Shaping a nanobody against an FCB group esterase

The surface that this nanobody covered in the models took in the N-terminal stretch of the target, an esterase from the FCB group, with a hydrophobic helical patch on one side and a stretch of β-sheet on the other. All the structures were predicted, and every judgment of binding came from computation on them rather than from measurement.

The target sequence: MAYTTNPIRVRYSDTDQMGYMHHSNYLRFFEIARLEWLSALKISYLEMEKNGIWLPVVSAKVAFKAPSYFDDELVVTVHLEAPPTASLLFSYQIHNQHQKQVCEGVTKLAFLDAQRQRPRRCPESLYKALTPYF

The starting nanobody: QVKLQESGGGLVQPGGSLRLSCASSVPLNFLSTMGWYRQAPGKQRELVAGISNLGSTDYADSVKGRFTISRDDAKNTVFLQMNSLTTEDTAVYYCNAKGLVRGREKDYWGQGTQVTVSS

Here is the predicted structure of the unmutated complex.
Amino acid sequence: MAYTTNPIRVRYSDTDQMGYMHHSNYLRFFEIARLEWLSALKISYLEMEKNGIWLPVVSAKVAFKAPSYFDDELVVTVHLEAPPTASLLFSYQIHNQHQKQVCEGVTKLAFLDAQRQRPRRCPESLYKALTPYF
Amino acid sequence: QVKLQESGGGLVQPGGSLRLSCASSVPLNFLSTMGWYRQAPGKQRELVAGISNLGSTDYADSVKGRFTISRDDAKNTVFLQMNSLTTEDTAVYYCNAKGLVRGREKDYWGQGTQVTVSS
């Protein structure tokens, strides 16, 4: 199921000299969206890490569709594209307060066993928590 | 799967008010739109009011100015405030929600709550 964030307001610190939101901030907004998504599912990212399960971003793709300006209100819609395996594949769409799409992208995260420093499959507890949303 | 539970229906006199609630089994952030439909005996189900995940609202002409749809994300609930009720508002009211599942929009429906406007 797709998840839409609460509004995220573009601040002065998010903009560059040209008066536009700097393109790097869209990746930060993707991160906000996937963390909000996990929190809405009652999944603690911190507890996973304490249990030796890391979830680094291993790739990202971003397409910029329109500029964002100071004081815009953006919402991020995040999709988990398929049931988790050894990775999570997220897609994102960002819309402004006028319902115009300003950005889209994809991130891939991989499950890592922190102690062994090796890839692993999605934890069963996380997989079960995600099942109602597929 | 998404489950929707309506409440707040009942019997009310003309000119009175009722507030319908629709509780979702999932956070409303997973739903692109939610709304209320109604069906009177012998009639087709019709849209009453809708609200999007961006806060945009839509109302049937027959209820504009009398009904207000709202959402409370913290409670996973959508409300329909119905004021200045008339006998023409008598119907079963159904909560509807839409979500994007595997790239396709899917509808979810509640079981309905009866609203009766009578002297």

Numbering is sequential along each chain and follows no antibody scheme. Each mutant was compared with its parent, the best design up to that point.

The first mutant changed binder residues Asn29 to Tyr, Leu100 to Ala and Arg102 to Asp. Asn29, in CDR1, had lain against target Tyr3 and hydrogen-bonded to the Thr4 backbone. In CDR3, Leu100 had paired its backbone with target Ala2, and Arg102 had grazed Phe134. Predicted binding fell sharply. No reliable pose emerged, and the blame could not be assigned to any one substitution.

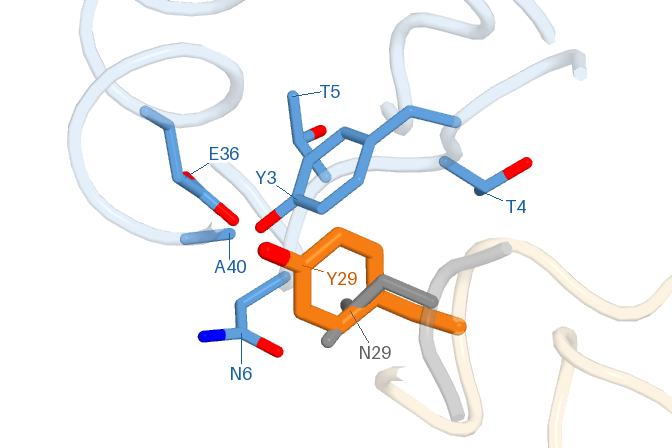
Asn29 to Tyr, overlaid on the parent's pose near target Tyr3, Thr4 and Asn6, with the old side chain gray, the new one orange and target residues blue. Here and below, any dashes link polar atoms that lie close in one sampled model; the text goes by what most predictions agree on, which may be fewer bonds.

Next came Asn53 to Tyr in CDR2, with Gly99 to Asp in CDR3. Asn53 had hydrogen-bonded to target Thr4, while Gly99 had brushed Met1. With these in place, the nanobody was expected to bind far worse. The model found no convincing placement; either a bulky ring beside Thr4 or a charge beside Met1 could have been responsible.

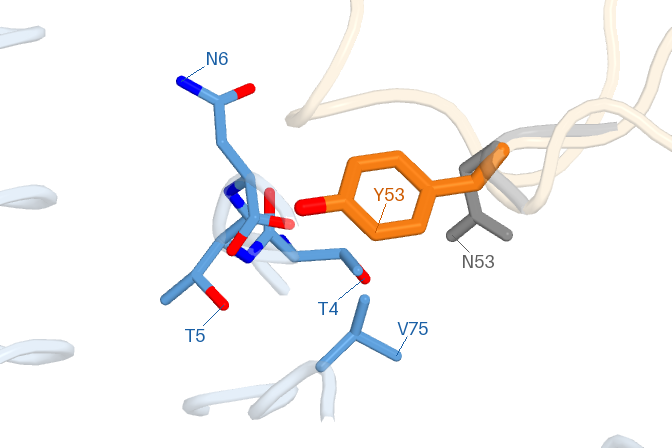
Asn53 to Tyr, overlaid on the parent's pose near target Thr4, Thr5 and Asn6.

Phe30 to Trp enlarged a CDR1 ring that had nestled among target Met1, Tyr3, Trp37, Leu41 and Tyr133. Against the parent, this mutant lost heavily on predicted binding. It had no dependable pose, suggesting that this hydrophobic pocket could not accommodate an indole.

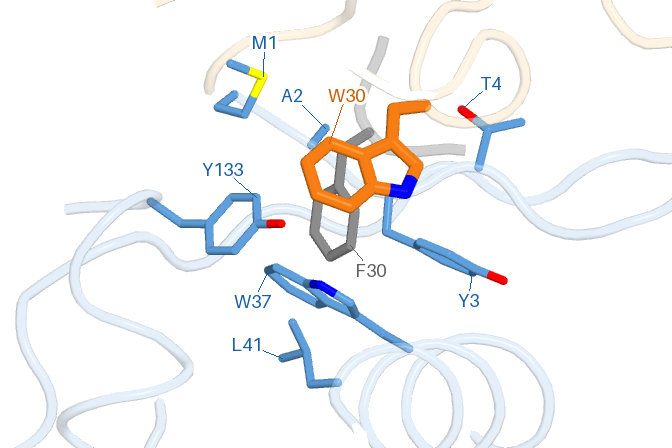
Phe30 to Trp among target Met1, Tyr3, Trp37, Leu41 and Tyr133.

Gly55 to Arg, Gly99 to Ala and Leu100 to Ile were tried together. Gly55, in CDR2, had made no lasting contact, Gly99 had only skimmed target Met1, and Leu100 had lain along Ala2. Computed binding went up, and this became the parent. Arg55 hydrogen-bonded to target Asn6, Ala99 rested on Met1, and Ile100 kept the backbone bond to Ala2. Binder Leu54 and Arg102 gained contacts with His95 and Phe134 respectively, while Val26 left Tyr133. Replacing the glycines plausibly gave a better grip on the target's N-terminal stretch, though the contributions were not separated.

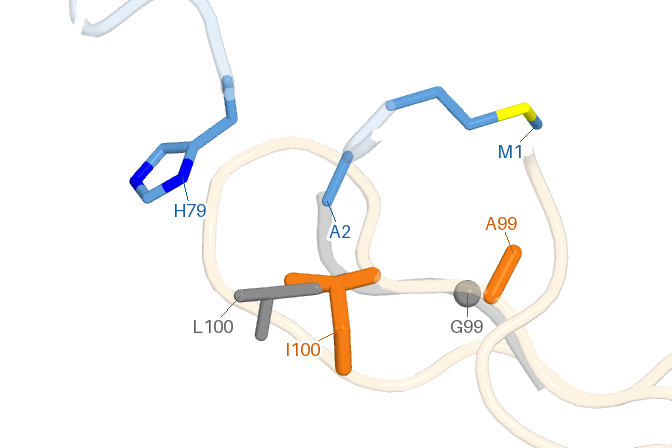
Leu100 to Ile and Gly99 to Ala beside target Met1 and Ala2.

Phe30 to Leu was then paired with Ile100 to Phe. Phe30 had occupied its pocket, now touching target Ala40 too, and Ile100 had held the Ala2 backbone. The pair was predicted to weaken binding severely. No credible complex remained to show which substitution mattered.

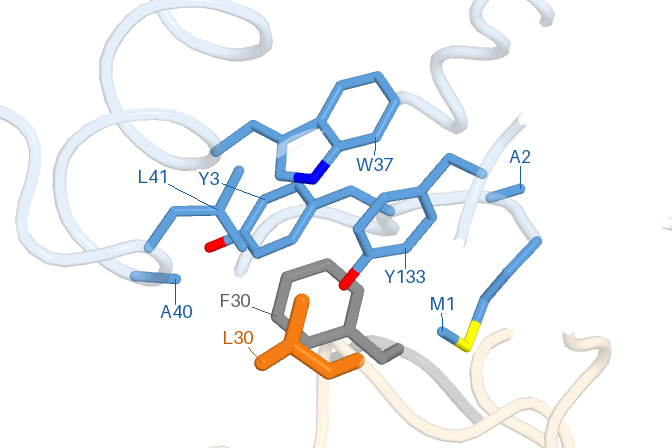
Phe30 to Leu, from the double mutant, near target Tyr3, Trp37, Leu41 and Tyr133.

Phe30 to Leu on its own altered just the residue in that pocket. It too fell far behind the parent in predicted binding, again without a settled pose. This substitution was therefore enough to account for the previous result, probably because leucine could not match a flat ring's fit among the target's aromatics.

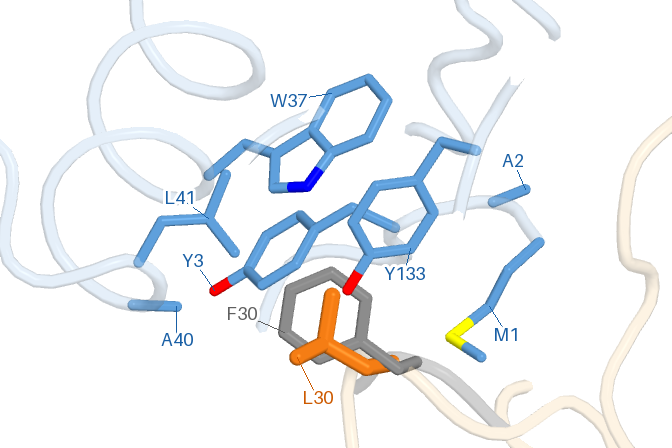
Phe30 to Leu alone, near target Tyr3, Trp37, Leu41 and Tyr133.

Asn29 to Phe removed an amide from a residue that had touched target Tyr3 and hydrogen-bonded to Thr4 and, in this parent, Asn6. Modelled binding dropped steeply. The nanobody could not be placed with confidence, as might follow from putting a large nonpolar ring into a compact polar network.

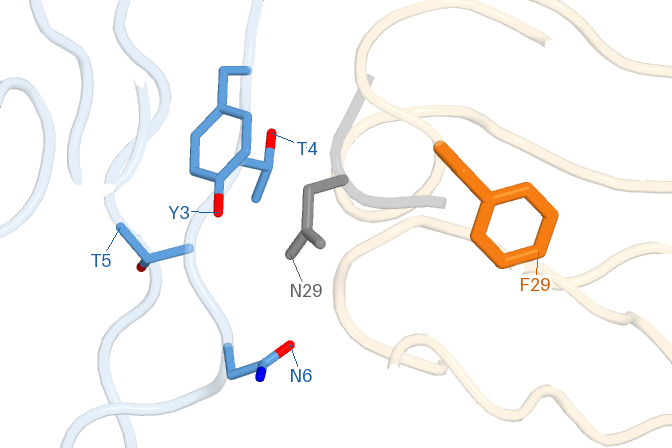
Asn29 to Phe, overlaid on the parent's pose beside target Tyr3, Thr4 and Asn6.

Asn53 to Pro and Leu54 to Trp changed neighbors in CDR2. Asn53 had bonded to target Thr4, and Leu54 had leaned on His95 and Gln99. With both in place, the nanobody was expected to bind better, and they were carried forward. Pro53 still touched Thr4, without the hydrogen bond. Trp54 spread across target Glu73, Val75, His95, Asn96, Gln97 and Gln99 and hydrogen-bonded to the Glu73 backbone. An indole offers both a broad face and an NH donor, which seemed to suit this surface, although proline may also have helped by stiffening the loop.

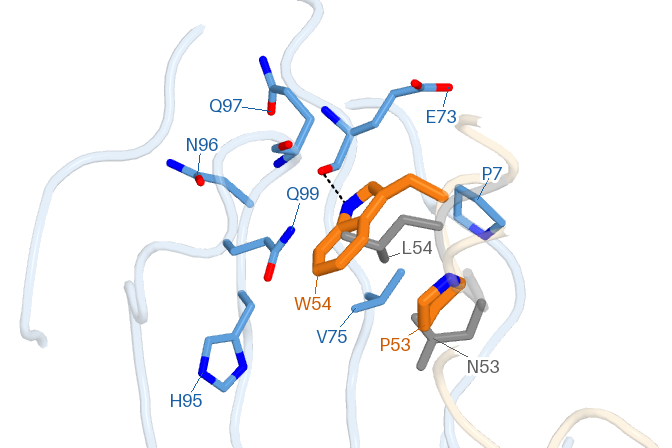
Leu54 to Trp and Asn53 to Pro, with the old binder overlaid on the new pose, near target Glu73, Val75, His95 and Gln99.

Leu31 to Asn altered a CDR1 residue that had no consistent contact with the target. Against the parent, it lost badly on predicted binding and gave no trustworthy pose. The contacts did not explain this; perhaps the leucine supported the loop carrying Asn29 and Phe30.

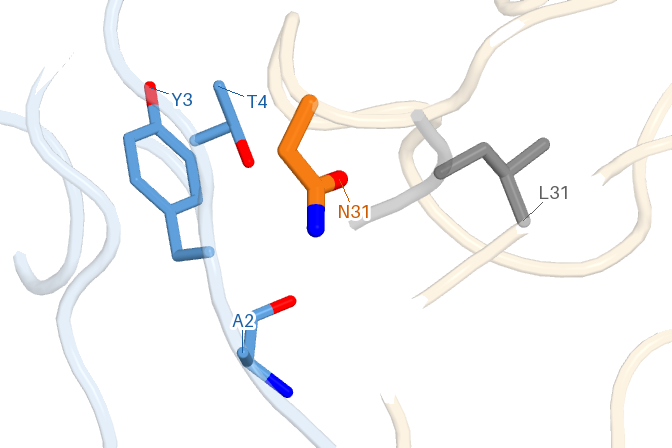
Leu31 to Asn, overlaid on the parent's pose near target Ala2, Tyr3 and Thr4.

Asn29 to Gln added a methylene to the residue that had bonded to target Thr4 and Asn6. Computed binding was down by a wide margin. Gln29 kept the Tyr3 contact and the backbone pairing with Thr4, but lost the additional bond to the Thr4 backbone and the one to Asn6. Small gains at binder Phe30 and Trp54 did not compensate. The amide apparently needed asparagine's shorter reach.

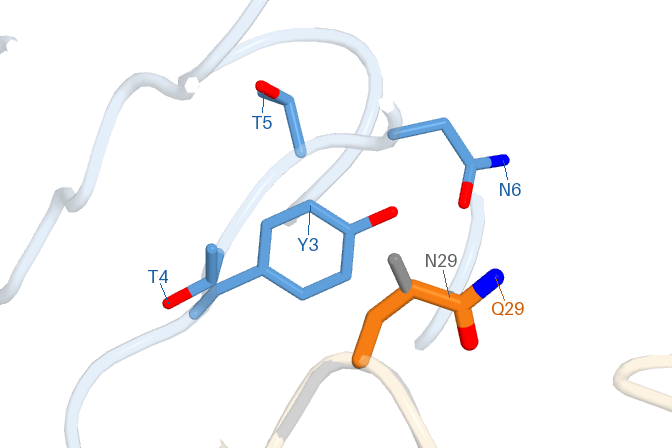
Asn29 to Gln beside target Tyr3, Thr4 and Asn6.

Met34 to Leu changed another CDR1 residue that had stayed clear of the target. This mutant was predicted to bind better, and became the parent. Leu34 made no regular contact either, but binder Trp54 gained a hydrogen bond to the target's Asn96 backbone, and Arg55 came to rest on Pro7. Position 34 usually faces the nanobody core, so altered internal packing may have adjusted CDR2.

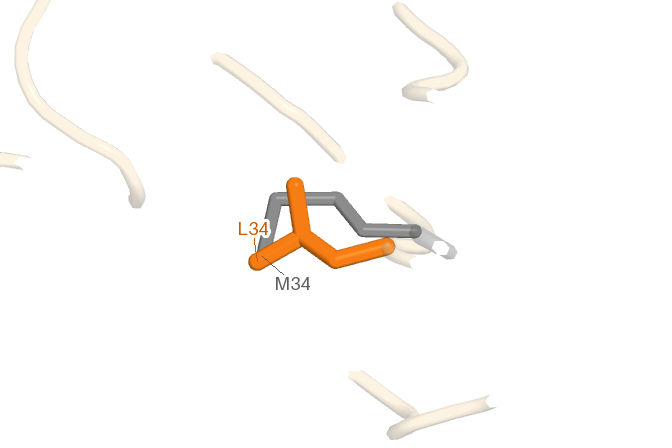
Met34 to Leu, with no target residue near enough to draw.

Phe30 to Trp returned alongside Arg55 to Tyr. Phe30 had sat in the hydrophobic pocket, and Arg55 had engaged target Asn6 and Pro7. The mutant trailed the parent badly in modelled binding, with no reliable pose. Since Trp30 alone had done the same earlier, little could be learned about Tyr55.

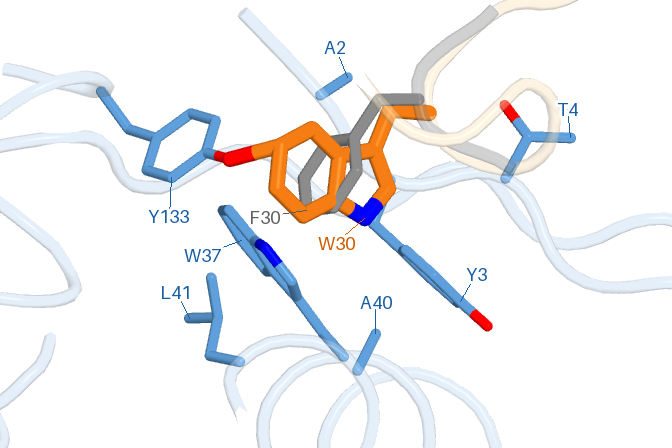
Phe30 to Trp near target Tyr3, Trp37, Ala40, Leu41 and Tyr133.

Phe30 to Tyr, Arg55 to Lys and Ile100 to Val were conservative changes to the residues that had met the target's pocket, Asn6 and Ala2, respectively. Predicted binding fell a long way. No convincing complex formed. Burying a hydroxyl in the pocket could have been costly, but the shorter side chains at 55 and 100 could not be ruled out.

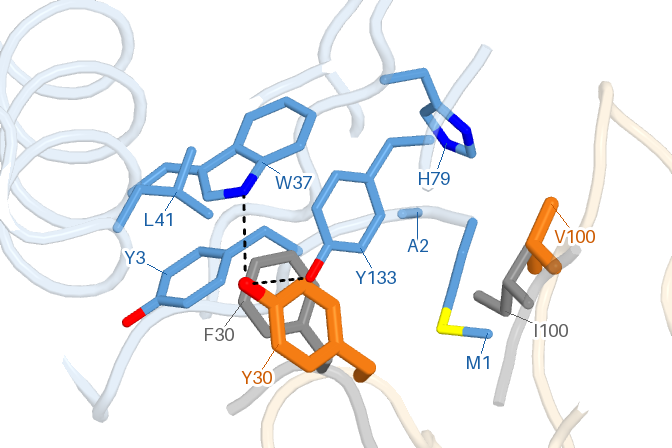
Phe30 to Tyr and Ile100 to Val near target Met1, Ala2, Tyr3, Trp37 and Tyr133.

Phe30 to Met and Trp54 to Leu replaced the rings that had filled the pocket and covered the surface around target His95. With both gone, binding was expected to be much weaker. The pose became uncertain. Earlier parents had bound in the models with Leu54, which cast suspicion on the flexible Met30, though those parents also had Asn53.

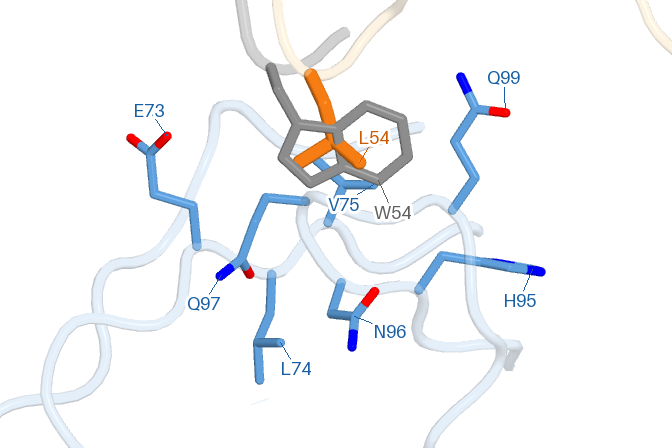
Trp54 to Leu near target Glu73, Val75, His95, Asn96 and Gln99.

Ile100 to Leu restored the original residue where isoleucine had touched target Ala2 and paired with its backbone. Against the parent, it roughly tied on predicted binding, and Ile100 stayed. Leu100 made the same contacts, though binder Trp54 lost its bond to Asn96. Branching seemed to matter little here, so the earlier triple mutant probably owed more to Arg55 or Ala99.

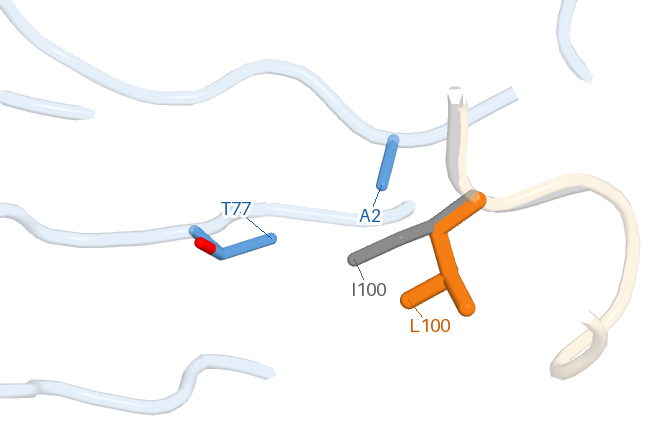
Ile100 to Leu beside target Ala2 and Thr77.

Trp54 to His was combined with Arg102 to Leu. Trp54 had stretched from target Glu73 to Gln99, while Arg102 had no persistent contact in this parent. Computed binding dropped sharply. His54 kept the bonds to the Glu73 and Asn96 backbones and added one to that of His95, but no longer reached Gln99. Leu102 grazed target Phe134, and binder Arg55 left Pro7. Hydrogen bonds may have been a poor substitute for the indole's surface, although Leu102 could have contributed.

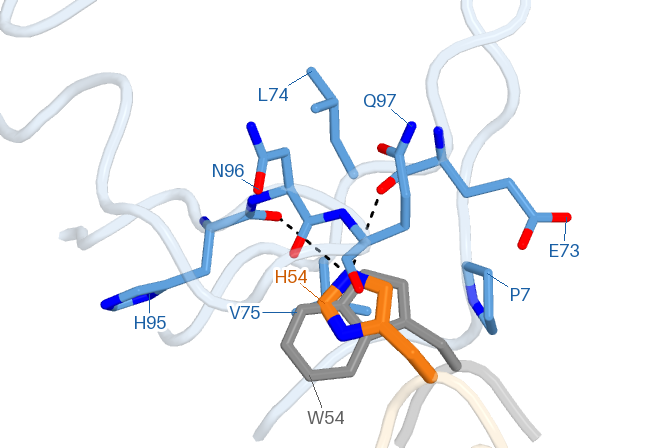
Trp54 to His near target Glu73, Val75, His95, Asn96 and Gln97.

The best design overall was the Met34 to Leu mutant, which also carried Pro53, Trp54, Arg55, Ala99 and Ile100. It was predicted to bind far better than the starting nanobody, with moderate confidence in the modelled interface.

Its sequence: QVKLQESGGGLVQPGGSLRLSCASSVPLNFLSTLGWYRQAPGKQRELVAGISPWRSTDYADSVKGRFTISRDDAKNTVFLQMNSLTTEDTAVYYCNAKAIVRGREKDYWGQGTQVTVSS

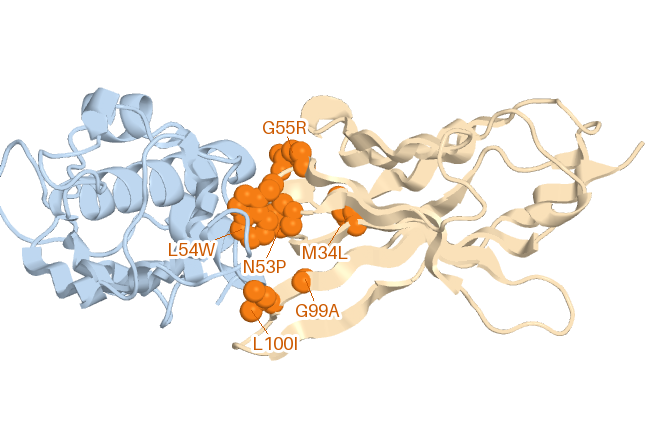
The whole final complex, with the target pale blue, the binder pale orange and side chains that differ from the start as orange spheres.

For this target, the predictions favored a close fit to the N-terminal stretch, flanked by aromatic anchors. Binder position 29 called for asparagine's short amide against target Thr4 and Asn6, and position 30 for phenylalanine in the pocket of Met1, Tyr3, Trp37, Leu41 and Tyr133. In CDR2, the favored arrangement was Pro53, a broad tryptophan at 54 over target Val75 and His95, and Arg55 reaching Asn6 and Pro7. CDR3 did well with Ala99 and either isoleucine or leucine at 100, its backbone paired with target Ala2. Away from the interface, leucine was preferred at 31 and 34. The models argued against a longer or aromatic residue at 29, a larger or aliphatic one at 30 and a polar one at 31, and, less certainly, against shrinking the ring at 54.